# Fitting an antibody to a DUF2141 protein

An arginine, flanked by a glycine and a leucine, brings a positive charge to a loop of the target, a DUF2141 domain-containing protein from Asticcacaulis. The site takes in this loop, neighbouring strands and a hydrophobic patch.

Target: MLSLAAAALMFAAQPGTVTVQFTSLTPDKGTVMVQLCEAAEFSTFTCRRRQGIAVKGNTVTATFDNIPAGRYAVTAFQDENNDGRLARNLMGVPTEPWAFSGKPEFLMGPPSFDSVAIDVPATGKSLSLKMQK

Starting antibody Fv: VH: EVQLQQSGAELVKPGASVKLSCTASGFTITNYNMHWVKQRPEQGLEWIGRIFPLNGNTKYDPKFQGKATITADTSSNSAYLQLSSLTSEDTAVYYCSRQPSFSYFDYWGQGTLVTVSA VL: DIQMTQSPSSLSASLGGKVTITCKASQDIRNDLAWYQHKPGKGPRLLIHYAKYLNPGIPSRFSGSGSGRDYSFSISNLEPEDIATYYCLQLVNGDTFGGGTKLEIK

Predicted starting complex, target first:
């Protein structure tokens, strides 16, 4: 009873907060590594706001507090072997589940910030991203 | 402001051990790979190994297996490098650095000089 | 592990000039390569990541290029603060620095 009500409340937007639910994870394996990026950070692949969340089940929720209103990109991958790095095949294509806000394609190089950006109001933002393979 | 503050210079005898520290400010180390890099006098940079503090996963260059032990303490926001059975070949400057998951070693400490002298 | 062969090991150039440093990987590293500047008494400074993208705050006179196994790093309009040792780094398999290039300005 308490867990269902708590789960519903955890997905509601809250002021200064960005909440991202990741779905379609490899169940019970590794860690979701997630970044919340400002425009200036995105092109460097180095974003100061980041989290790692151990995977239990096939869904993970990340919460970023104290987020000013503005434009941000969400980037993530499931680090299945817990080495903190995105695994890639010999062609350079990610072999672990990944997500961006928006519609990225690695064959075309890194996506633009504008193509993946979300608007975060002062009242907060909640979104759900389905991991890709 | 992101900073990595390393412990001070060490003068140690052959056969001893030393433990170097690297304390982070402006970020928490939990979700960053923390790396250690060696530079002998007049030599290039050599990667020693890394730790991912969230889960304690480590990896070392084979050259440093048995020589180096990397640990992290998230409560003190610090990474450590322990060097054992010191010889003159261990005289070097040791750097720590952090690595974001989609990037490279973006911030480095100032380096710690270890001098091994009889 | 992937070996990185960096050339030249040292070079000397005039102010305002241009230099080019190369790194060759023992196998295809798919642009997964960074360039660093290192001055004595300081930690290395990340200049270029993913072979060609400038790190924030790095002047545009620094540049990188290449693909596959062969990568180049150039500094144009050389200034006195460019006196340093430069390194490439790959993370595809192992973490391997190039041997370094010591730059002097005469």

The prefixes H: and L: mark the antibody's heavy and light chains, and target residues have no prefix. Numbering is sequential along each chain. All structures and outcomes come from computing and comparing models of the complex, and none is measured. The parent sequence is the best design so far.

## Round 1

Problem: In CDR-L1, L:R30 hydrogen-bonds to the backbone of L90 and lies against L90, M91 and G92. What does L:R30G do?

Solution: The mutation is predicted to be advantageous and enters the parent sequence. Glycine only grazes L90, and H:N55 loses its packing against N82. Lost contacts do not explain a gain, but the loop may benefit from extra room or backbone freedom.

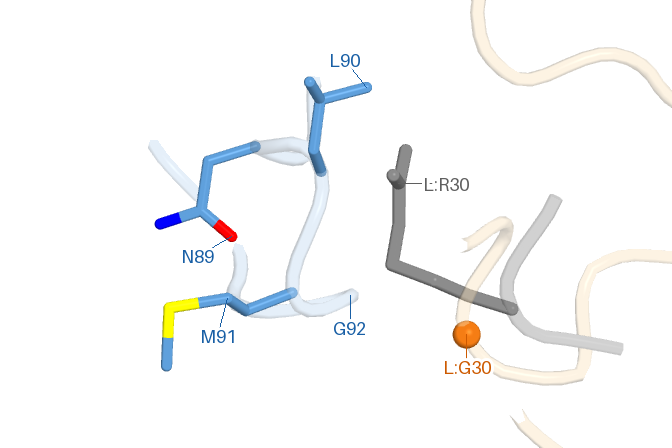
L:R30G beside L90, M91 and G92, with the old side chain in gray, the new residue in orange and target residues in blue. Here and below, any dashes link polar atoms that lie close in one sampled model; the text goes by what most predictions agree on, which may be fewer bonds.

## Round 2

Problem: The ring of H:F52, in CDR-H2, rests on M33, D83 and G84. How does H:F52D fare?

Solution: It is predicted to be severely damaging, and phenylalanine stays. The variant cannot be placed reliably on the target, so its contacts are unknown. Plausibly, aspartate uncovers M33 and brings a repelling charge close to D83.

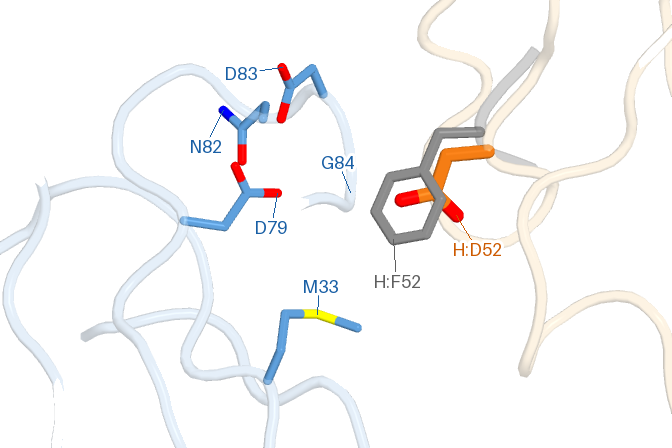
H:F52D laid onto the earlier design's pose, near M33, D83 and G84.

## Round 3

Problem: Also in CDR-H2, H:L54 brushes T31 and G52. What follows from H:L54T?

Solution: This change is predicted to be tolerated, with no real gain, and is not kept. Threonine finds no consistent partner, while L:D28 comes to rest on L90. Leucine's light contacts apparently contribute little.

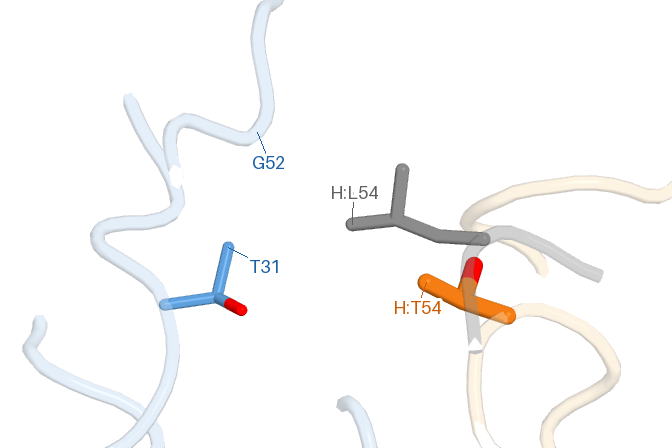
H:L54T near T31 and G52.

## Round 4

Problem: In CDR-L3, L:V92 only just reaches L90. What is the effect of L:V92Y?

Solution: Tyrosine is predicted to be advantageous and is carried forward. It packs against L90, as does L:D28, and both H:N33 and H:Q99 gain contact with R85. The larger ring probably covers hydrophobic surface that valine leaves exposed.

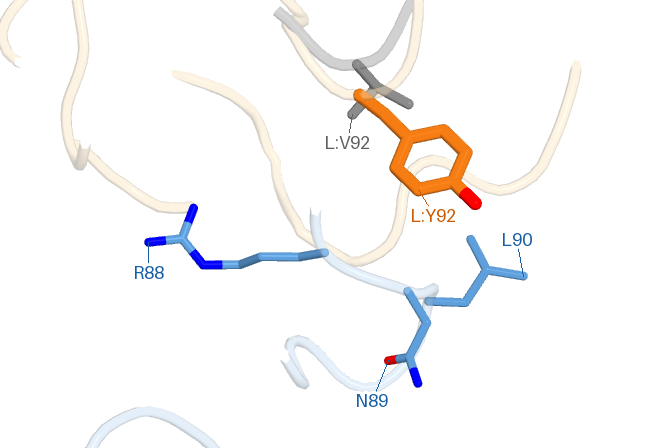
L:V92Y with R88, N89 and L90.

## Round 5

Problem: L:G30 makes only glancing contact with L90. What happens with L:G30D?

Solution: The mutation is predicted to be strongly damaging, so glycine remains. Aspartate skims N89 and V93, L:D28 leaves L90, and H:N33 and H:Q99 no longer pack against R85. Replacing glycine may strain the loop and shift the wider interface.

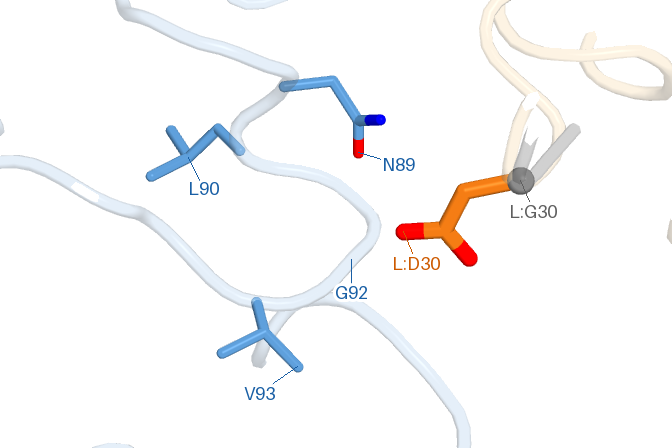
L:G30D near N89, L90, G92 and V93.

## Round 6

Problem: In CDR-L2, L:Y50 lightly touches G92. How does L:Y50F, which removes its hydroxyl, compare?

Solution: It is predicted to be damaging and is dropped. Phenylalanine lies against F45 and R88, and L:H49 gains contact with F45. These additions do not account for the decline, though the position may prefer a polar tip.

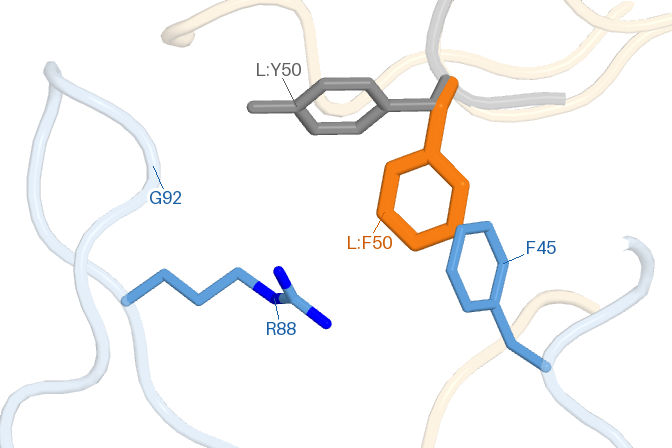
L:Y50F with F45, R88 and G92.

## Round 7

Problem: In CDR-H3, H:Q99 leans on R85, the arginine of the target's loop. What does H:Q99D bring?

Solution: Aspartate is predicted to be highly advantageous and joins the parent sequence. It forms a salt bridge with R85. H:N31 gains contact with Q51 and a hydrogen bond to the G52 backbone, and the H:P100 backbone bonds to target R50, although H:N33 stops packing against R85. A short-reach charge pair likely seats the heavy chain more snugly.

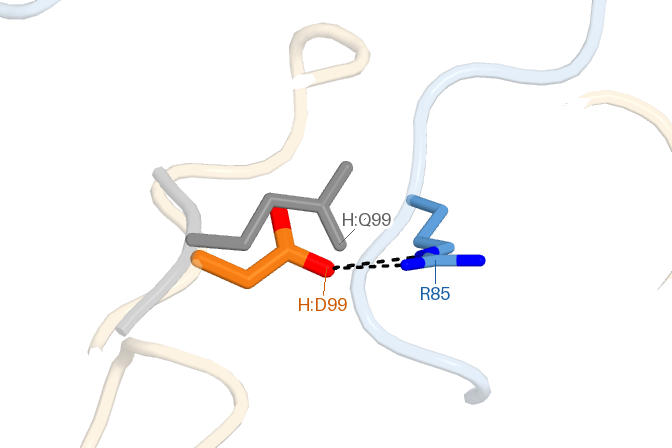
H:Q99D beside R85.

## Round 8

Problem: H:N55, in CDR-H2, hydrogen-bonds to the backbone of N82. How does the design respond to H:N55Y?

Solution: The swap is predicted to be severely damaging, and asparagine is retained. Tyrosine hydrogen-bonds to T31 and touches both T31 and N82, but gives up the backbone bond. That bond, or the small size of asparagine, seems to matter more than added surface.

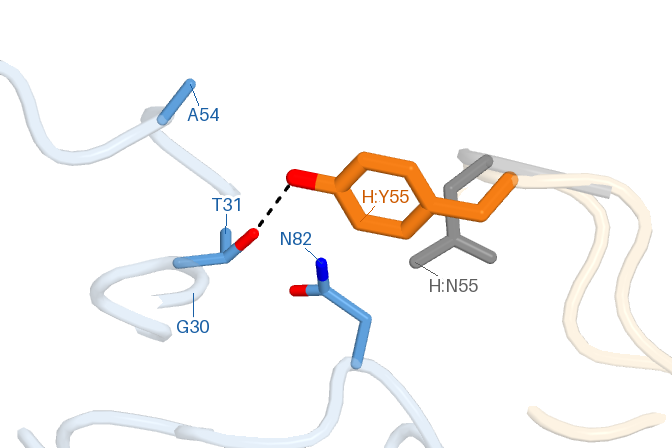
H:N55Y near T31 and N82.

## Round 9

Problem: Back in CDR-L1, L:G30 still sits at the edge of L90. What comes of L:G30Y?

Solution: Tyrosine here is predicted to be strongly damaging and is discarded. It packs against L90, but L:D28 loses that contact, H:F102 parts from Q35, and H:S103 loses its hydrogen bond to R88. Glycine outperforms arginine, aspartate and tyrosine, which suggests a need for space or flexibility whatever the charge.

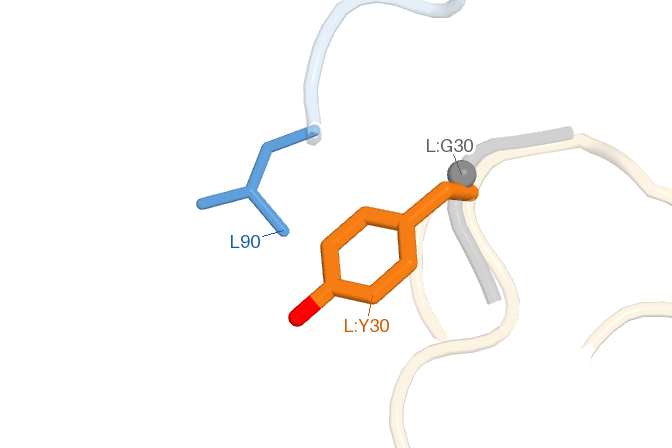
L:G30Y beside L90.

## Round 10

Problem: H:D99 holds a salt bridge with R85. What happens when H:D99E lengthens the side chain by one carbon?

Solution: The longer acid is predicted to be highly damaging, so aspartate stays. Glutamate keeps the salt bridge and packs against R85, yet hydrogen bonds vanish between H:N33 and G84, H:P100 and target R50, and H:S101 and L86. Each involves backbone atoms, so the extra length probably pushes the loops out of alignment.

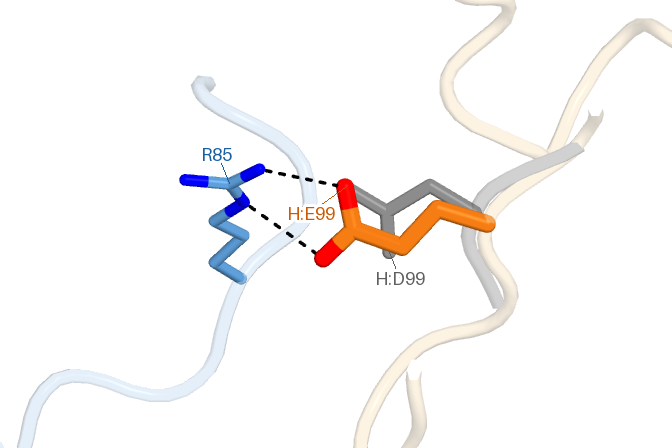
H:D99E beside R85.

## Round 11

Problem: Further along CDR-H3, H:S103 hydrogen-bonds to R88. How does H:S103E turn out?

Solution: It is predicted to be severely damaging, and the parent sequence keeps serine. Glutamate forms a salt bridge with R88, and H:N31 gains contact with target R50, so the contacts offer no clear cause. Fitting a larger, charged group here may cost more than the pairing returns.

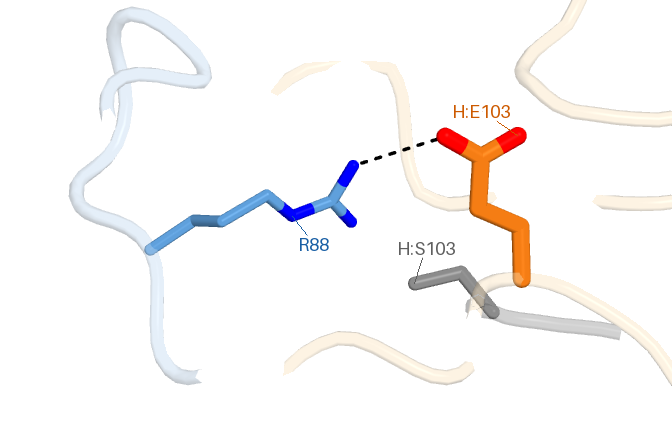
H:S103E beside R88.

## Round 12

Problem: In CDR-L1, L:D28 rests against L90. What is the result of L:D28E?

Solution: Glutamate is predicted to be tolerated, leaving the design about level, and is not adopted. It meets L90 just as aspartate does. This contact presumably depends little on exact length.

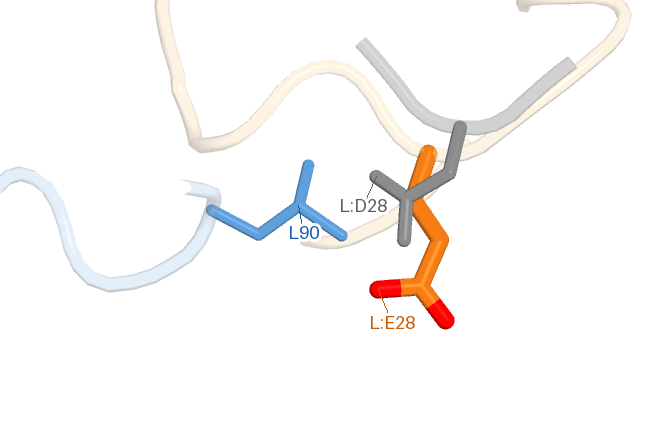
L:D28E beside L90.

## Round 13

Problem: L:Y50 now grazes both R88 and G92. What does L:Y50R do?

Solution: The mutation is predicted to be tolerated but no improvement, so tyrosine remains. Arginine lies against R88 despite their like charges, and L:D32 forms a salt bridge with R88 that may offset the repulsion. Like tyrosine and unlike phenylalanine, arginine has a polar end, which may be what suits this position.

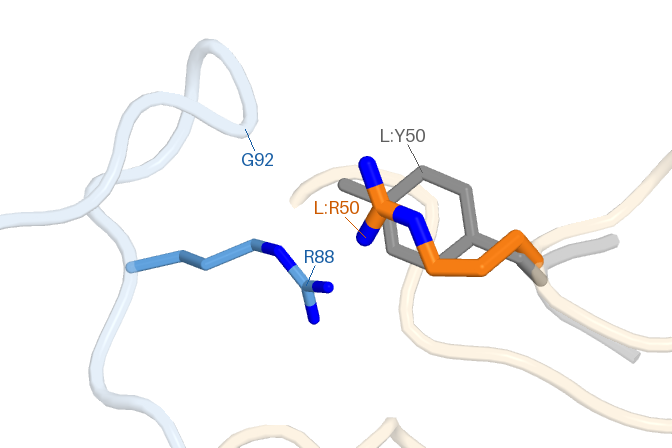
L:Y50R with R88 and G92.

## Round 14

Problem: In CDR-L3, L:L91 makes faint contact with R85. How does L:L91V fare?

Solution: Valine is predicted to be damaging and is set aside. It still brushes R85, and L:D32 pairs with R88, but H:F102 loses Q35 and H:S103 loses its bond to R88. Leucine may act indirectly, supporting CDR-H3.

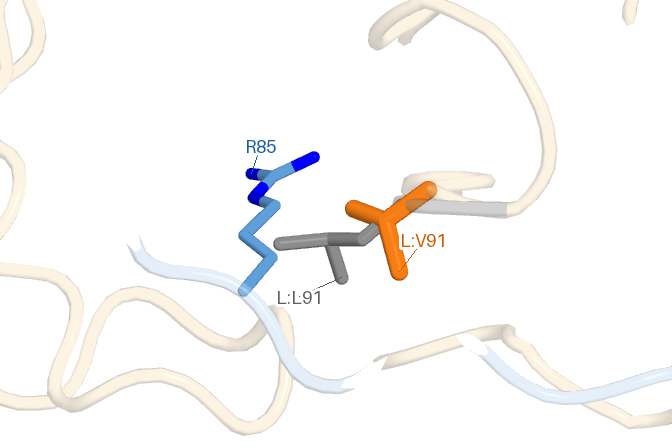
L:L91V near R85.

## The final design

The best design combines L:R30G, L:V92Y and H:Q99D. Together they are predicted to be highly advantageous relative to the start, and the interface is modelled with confidence.

Final antibody Fv: VH: EVQLQQSGAELVKPGASVKLSCTASGFTITNYNMHWVKQRPEQGLEWIGRIFPLNGNTKYDPKFQGKATITADTSSNSAYLQLSSLTSEDTAVYYCSRDPSFSYFDYWGQGTLVTVSA VL: DIQMTQSPSSLSASLGGKVTITCKASQDIGNDLAWYQHKPGKGPRLLIHYAKYLNPGIPSRFSGSGSGRDYSFSISNLEPEDIATYYCLQLYNGDTFGGGTKLEIK

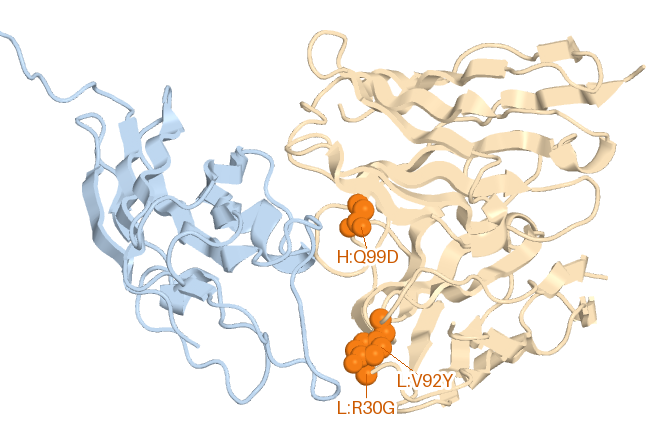
The final complex, with the target in pale blue, the antibody in pale orange and the side chains that differ from the start as orange spheres.

## What this target wants

The predictions favor acidic partners for R85, supplied by H:D99 and L:D95, and at H:99 specifically the short aspartate. They favor aromatic rings at H:52, over M33 and G84, and at L:92, against L90. They also prefer glycine at L:30, leucine at L:91, and small hydrogen-bonding residues at H:55 and H:103, facing N82 and R88.

In the model, H:F102 lies against F45, F77 and L86, while H:N31, H:N33, H:S101 and H:Y104 hydrogen-bond to the target's backbone, though no round tests these positions. There is some latitude at H:54 and L:28, and at L:50 if the side chain keeps a polar end.

The predictions disfavor adding a side chain at L:30, putting an acid at H:52, and enlarging H:N55, H:D99 or H:S103, even when the replacement makes a new contact or salt bridge.